# Reading a minibinder's interface with a BRCT domain-containing protein

The target is a BRCT domain-containing protein.

Target sequence: MEHQNLTHLVYITSHKQIGVYSISNLNIDDLYFKGYCIQKNRVITLRADRIIKQFDDLALAENYAKNIPQDVFYLFDSLLNQQRKEKITPIYKIGLCFTGFKQARKNELIQLAVDNDLKVVQNVTGAVDFLIFDKESKTVGPAKLAKAEKLGIKIINDEEFLYMLETGVVPD

Starting binder: DKILAAVLTKIAFFIARRDGKPDYTLEKVRLIMENKNYAIYHFELVDENGKKDTQMDKISKKFLKKAIKELKKQ

Every structure and outcome here is computed, and none is measured in a laboratory.

## The binder's sheet and its surroundings

Does swapping His42 to Arg, on the binder's second strand, make it stick better?

Prediction: No, binding gets worse. His42 hydrogen-bonds to the backbone of target Leu165 and rests against Thr167 and Gly168. Arginine keeps all of this and also reaches the backbone of target Glu166. Other contacts come and go, however, and binder Thr54 loses its bond to target Leu165. The longer side chain may unsettle its neighbours, and His42 stays.

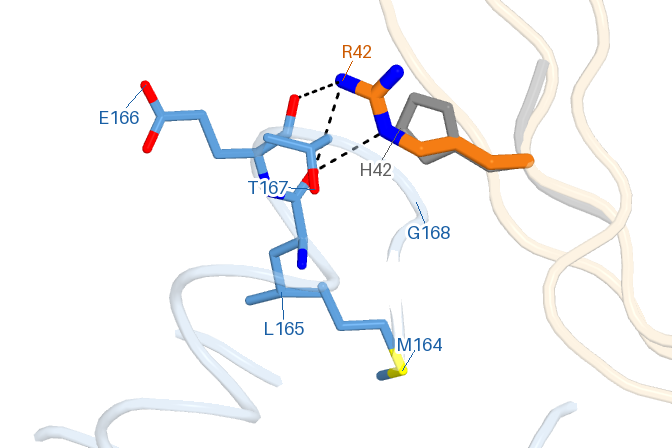
His42 to Arg near target Leu165 to Gly168, with the old binder laid onto the new pose, the old side chain gray, the new one orange and target residues blue. Only one of the repeated predictions is pictured each time, with dashes for its possible hydrogen bonds; the text goes by what most predictions agree on, which may be fewer bonds.

Do Phe14 to Tyr, in the binder's first helix, and Ser60 to Arg, on its third strand, loosen its hold?

Prediction: Yes, the hold is greatly reduced. No reliable bound arrangement emerges. In the starting design, Phe14 lies against target Leu79 and Leu80, while Ser60 makes a backbone-to-backbone hydrogen bond with target Pro90. Either swap could be responsible, and neither is kept.

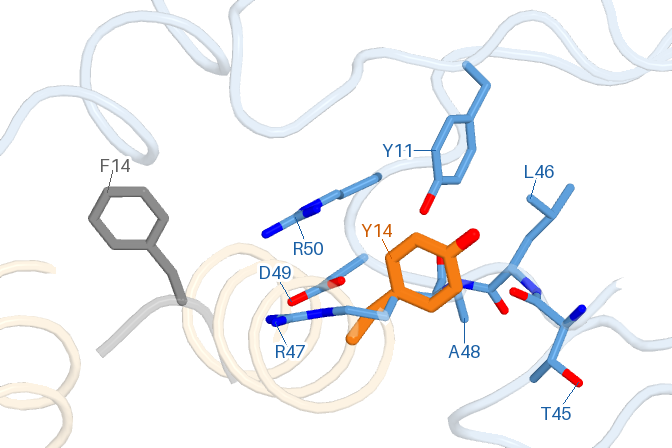
Phe14 to Tyr, laid onto the earlier design's pose, with target Tyr11 and Thr45 to Arg50.

What is the binding outcome of Asp23 to Thr, in a binder loop?

Prediction: No meaningful shift. Neither side chain makes steady contact with the target, which probably explains why losing the charge matters so little. Binder Gln74 newly meets target Tyr74 without evident benefit, and the starting design remains the best so far.

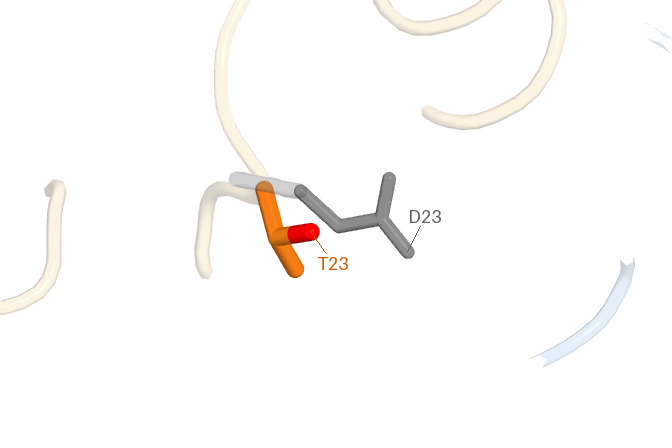
Asp23 to Thr, with the old binder laid onto the new pose and no target residue near enough to draw.

How would Met56 to Phe, on the third strand, change the binder's engagement?

Prediction: It weakens engagement sharply. Both side chains touch a hydrophobic patch of target Ile94, Leu118, Met164 and Leu165. Despite gains elsewhere, binder His42 loses its bond to target Leu165, and binder Ile32 and Ile40 leave target Gly168 and Phe130, respectively. A rigid ring may fit here only by displacing its neighbours, so Met56 stays.

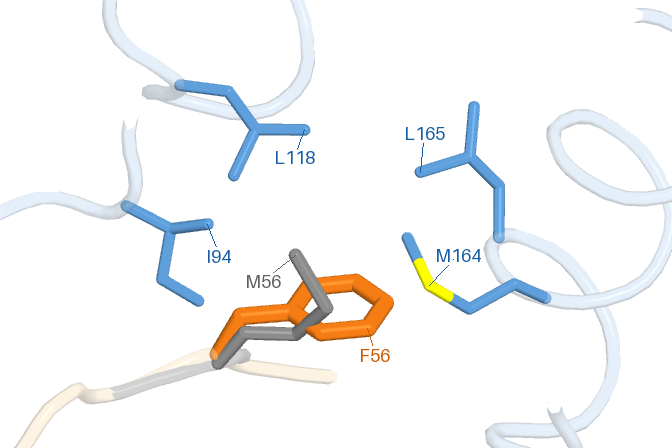
Met56 to Phe among target Ile94, Leu118, Met164 and Leu165, with the old binder laid onto the new pose.

Should we expect a boost from Met56 to Leu together with Lys66 to Ala, in the binder's second helix?

Prediction: No, expect a steep decline. This variant cannot be placed on the target with confidence. Branched leucine may suit the hydrophobic patch less well than flexible methionine, but alanine also removes the side chain that touches target Ile88. The effects cannot be separated, and both swaps are dropped.

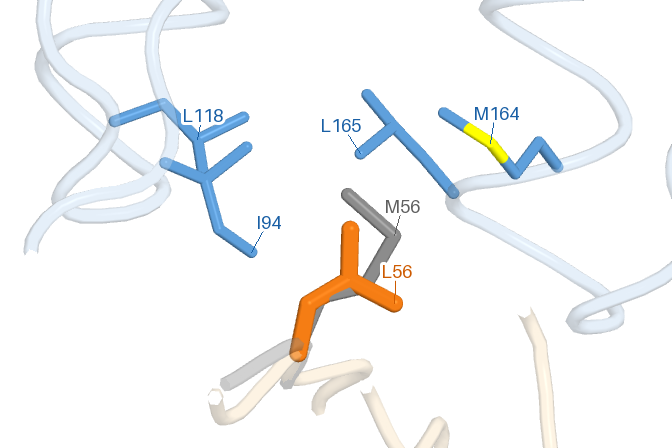
Met56 to Leu, laid onto the earlier design's pose, with target Ile94, Leu118, Met164 and Leu165.

Does Ser60 to Tyr, on its own, make the binder stick better?

Prediction: No, binding gets much worse. Again no dependable pose appears, and this time a single swap is responsible. Serine sits against target Pro90 just where the two backbones pair. A bulky side chain plausibly prevents that close approach, which would also fit the earlier arginine variant. Ser60 stays.

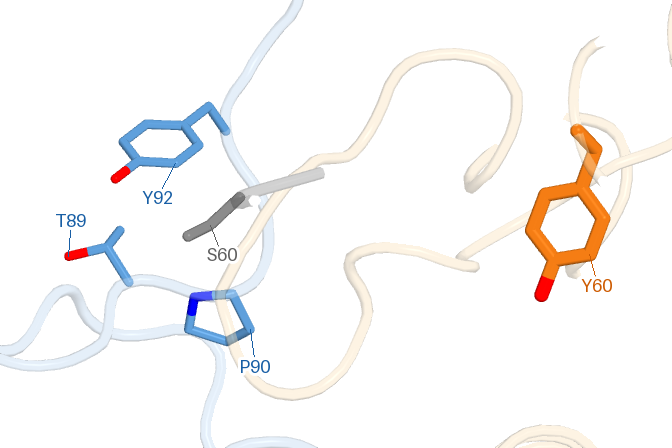
Ser60 to Tyr, laid onto the earlier design's pose, beside target Thr89, Pro90 and Tyr92.

## Around the target's Ile94

Does Ile40 to Tyr, on the second strand, reduce the binder's hold?

Prediction: No, the hold becomes firmer. Isoleucine touches target Ile94, Asp129 and Phe130. Tyrosine gives up Phe130 but keeps the others and hydrogen-bonds to Asp129. A ring tipped with a hydroxyl seems well suited to this border between greasy and acidic surface. The pose also shifts, bringing binder Asp57 against target Ile91 among other changes, so the new bond may not be the whole explanation. This becomes the best design so far.

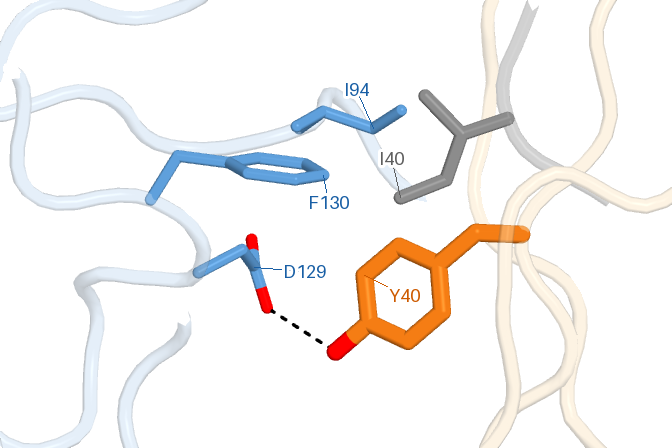
Ile40 to Tyr beside target Ile94, Asp129 and Phe130.

What is the binding outcome of adding Tyr24 to Trp, in a binder loop, and Asp57 to Lys, on the third strand?

Prediction: An improvement. Position 24 has no steady partner before or after. Lys57 keeps the contact with target Ile91 and, as the pose shifts, forms a salt bridge with target Asp117. Turning a negative charge positive near an aspartate is the likelier explanation, though neither swap is tested alone. Both are carried forward with Tyr40.

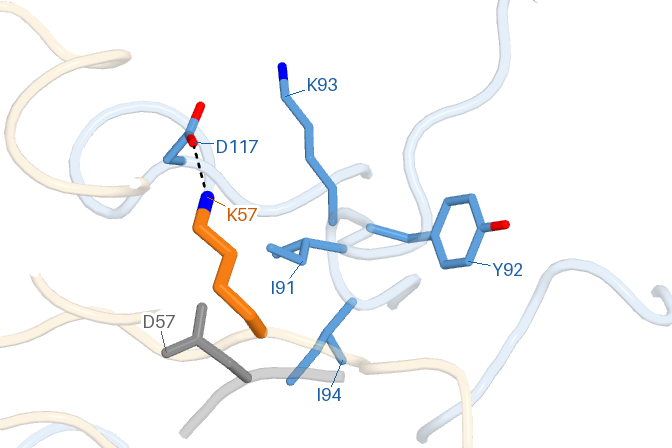
Asp57 to Lys with target Ile91 to Ile94 and Asp117.

How would Val7 to Ala, in the first helix, and Met56 to Ile change the binder's engagement?

Prediction: They weaken it. Position 7 makes no lasting target contact in either form. Met56 at this stage touches target Leu118, Met164 and Leu165, whereas isoleucine reaches only Ile94 and Leu165. The shorter, branched side chain probably covers the patch poorly, and new helix contacts in the shifted pose do not compensate. Neither swap is kept.

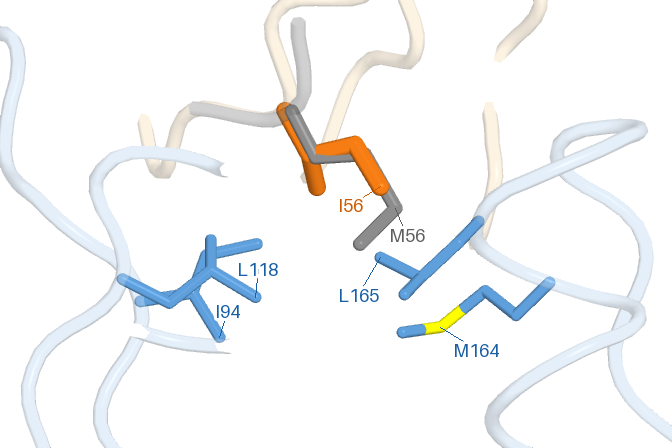
Met56 to Ile with target Ile94, Leu118, Met164 and Leu165.

Should we expect Arg30 to Ala, on the binder's first strand, plus Met56 to Phe to boost binding?

Prediction: No, expect a decline. Alanine loses arginine's contacts with target Gly168 and Val169. Phenylalanine keeps methionine's partners and adds target Ile94 and Asn116, but the pose moves and binder His42 trades its bond to target Leu165 for one to Gly168. That Leu165 bond also disappears with Phe56 alone, suggesting that wider contact need not mean a better fit. Either swap may contribute, and both are dropped.

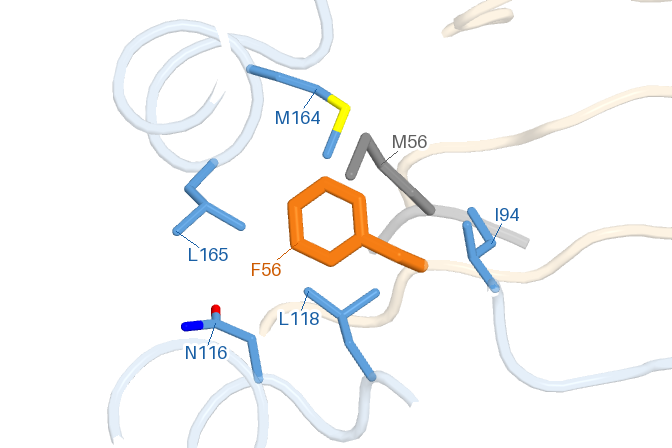
Met56 to Phe with target Ile94, Asn116, Leu118, Met164 and Leu165.

## The binder's helices

Does Arg18 to Gln, in the first helix, make the binder stick better?

Prediction: No, binding stays roughly where it is. Arginine only grazes target Thr89 and Ile91, and glutamine, in a shifted pose, only grazes target Asp30. Binder Ile15 leaves target Ile91, while binder Asp19 escapes the like charge of target Asp117 and binder Arg30 bonds to target Thr167. These changes may cancel, and Arg18 stays.

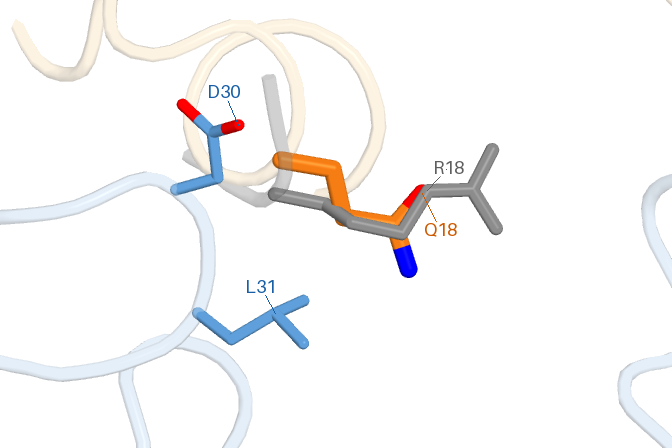
Arg18 to Gln near target Asp30 and Leu31, with the old binder laid onto the new pose.

Do Lys10 to Met and Phe63 to Tyr, one in each helix, reduce the binder's hold?

Prediction: No, the hold is essentially unaffected. Lys10 has no steady partner, whereas methionine meets target Leu75 and Leu79. Tyr63 keeps phenylalanine's contact with target Pro90 and adds Gln82. The pose shifts, and binder Arg17 bonds to the backbones of target Ile51 and Ile52. The contacts do not explain why these additions bring no gain. Neither swap is kept.

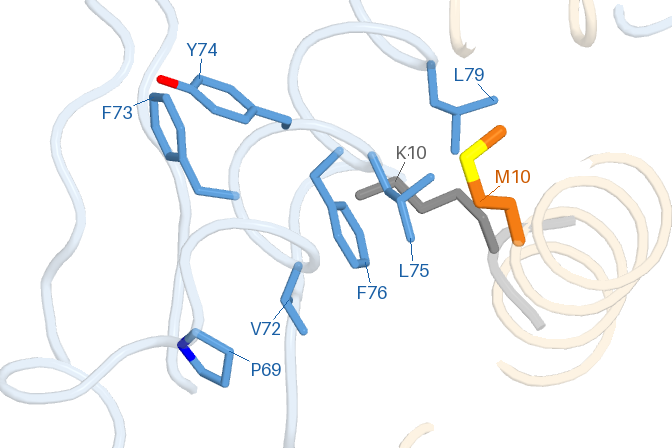
Lys10 to Met with target residues including Leu75, Phe76 and Leu79.

What is the binding outcome of Phe14 to Glu, in the binder's first helix, with Gln55 to Arg, on its third strand?

Prediction: An improvement. Phe14 by now lies against target Ile91, and glutamate does too. Gln55 brushes target Asp117, while arginine lightly touches Asp115, Asn116 and Asp117. Positive charge may suit that acidic stretch, although no salt bridge appears. The pose also shifts, so that binder Arg18 bonds to the backbone of target Ile91 as binder Ile59 leaves that residue. Credit cannot be divided, and both swaps join the best design so far.

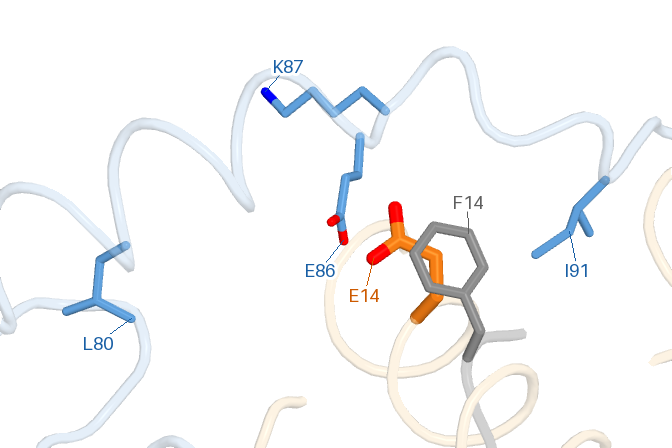
Phe14 to Glu with target Leu80, Glu86, Lys87 and Ile91.

## The target's C-terminal stretch and Pro90 loop

How would His42 to Arg with Ser60 to Leu change the binder's engagement?

Prediction: They weaken it severely. There is no trustworthy pose in which to inspect new contacts. The original residues bond to the backbones of target Leu165 and Pro90, respectively. Arg42 is already unfavourable alone, and leucine again puts bulk at position 60, so both may contribute. Both are dropped.

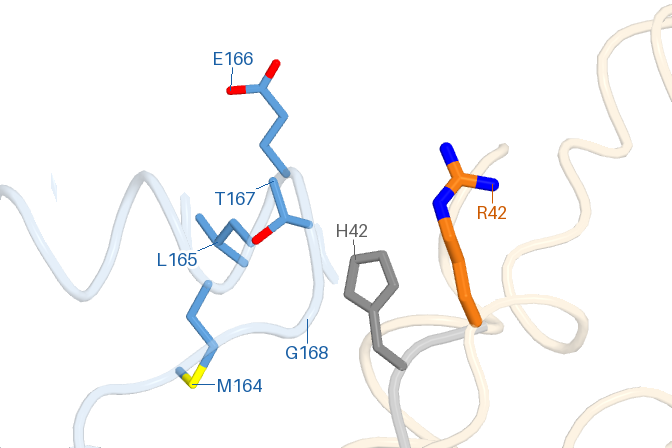
His42 to Arg, laid onto the earlier design's pose, beside target Met164 to Gly168.

Should we expect a boost from Phe13 to Gln, in the binder's first helix, with Arg30 to Lys?

Prediction: No, expect little change. Glutamine loses phenylalanine's contact with target Tyr32. Lysine gives up arginine's hydrogen bond to the backbone of target Thr167 but still lies along Gly168 and Val169. The lost interactions appear dispensable, and the best design so far is unchanged.

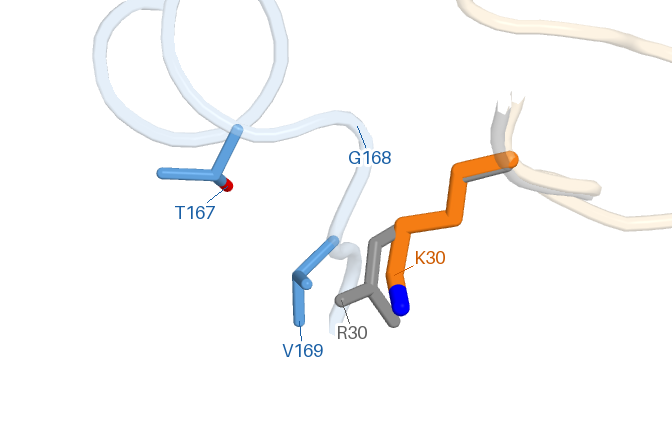
Arg30 to Lys beside target Thr167, Gly168 and Val169.

Do Tyr38 to Leu and Glu44 to Gln, both on the second strand, make the binder stick better?

Prediction: No, binding stays about the same. Leucine touches target Tyr92 as tyrosine does, so an aromatic ring seems unnecessary there. Glutamine loses only a glancing contact with target Glu166, and binder Thr54 moves its hydrogen bond from target Leu165 to Asn116. Neither swap is carried forward.

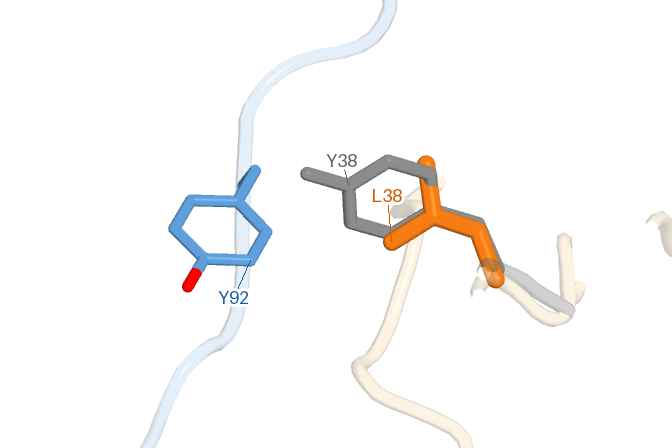
Tyr38 to Leu beside target Tyr92.

## The whole interface

The best design overall carries Phe14 to Glu, Tyr24 to Trp, Ile40 to Tyr, Gln55 to Arg and Asp57 to Lys. It is predicted to bind far better than the start, with a confidently modelled interface.

Final binder: DKILAAVLTKIAFEIARRDGKPDWTLEKVRLIMENKNYAYYHFELVDENGKKDTRMKKISKKFLKKAIKELKKQ

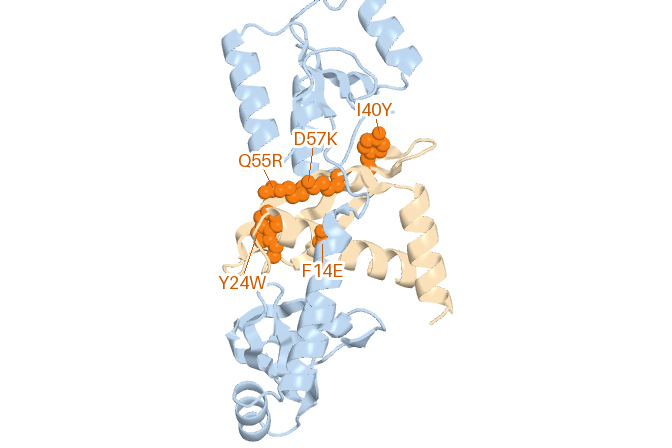
The final complex, with the target pale blue, the binder pale orange and side chains that differ from the start as orange spheres.

The predictions favor a binder whose third strand pairs with the target's backbone, Lys58 with target Tyr92 and Ser60 with target Pro90. Position 60 appears to need a small side chain, since every variant with Arg, Tyr or Leu there loses a reliable pose. At binder position 56, flexible methionine is favored against target Leu118, Met164 and Leu165. Rings and branched side chains look best avoided, although only Phe is tested alone. Nearby, binder His42 is preferred to arginine.

Around this core, the predictions favor partners for the target's aspartates: binder Tyr40 and Lys58 for Asp129, and positive charge at binder positions 55 and 57 near Asp115 and Asp117, though that last preference rests on paired swaps. Extra contacts from the binder's helices do not reliably help, and added reach is worth little if it disturbs the sheet's hydrogen bonds to the target backbone.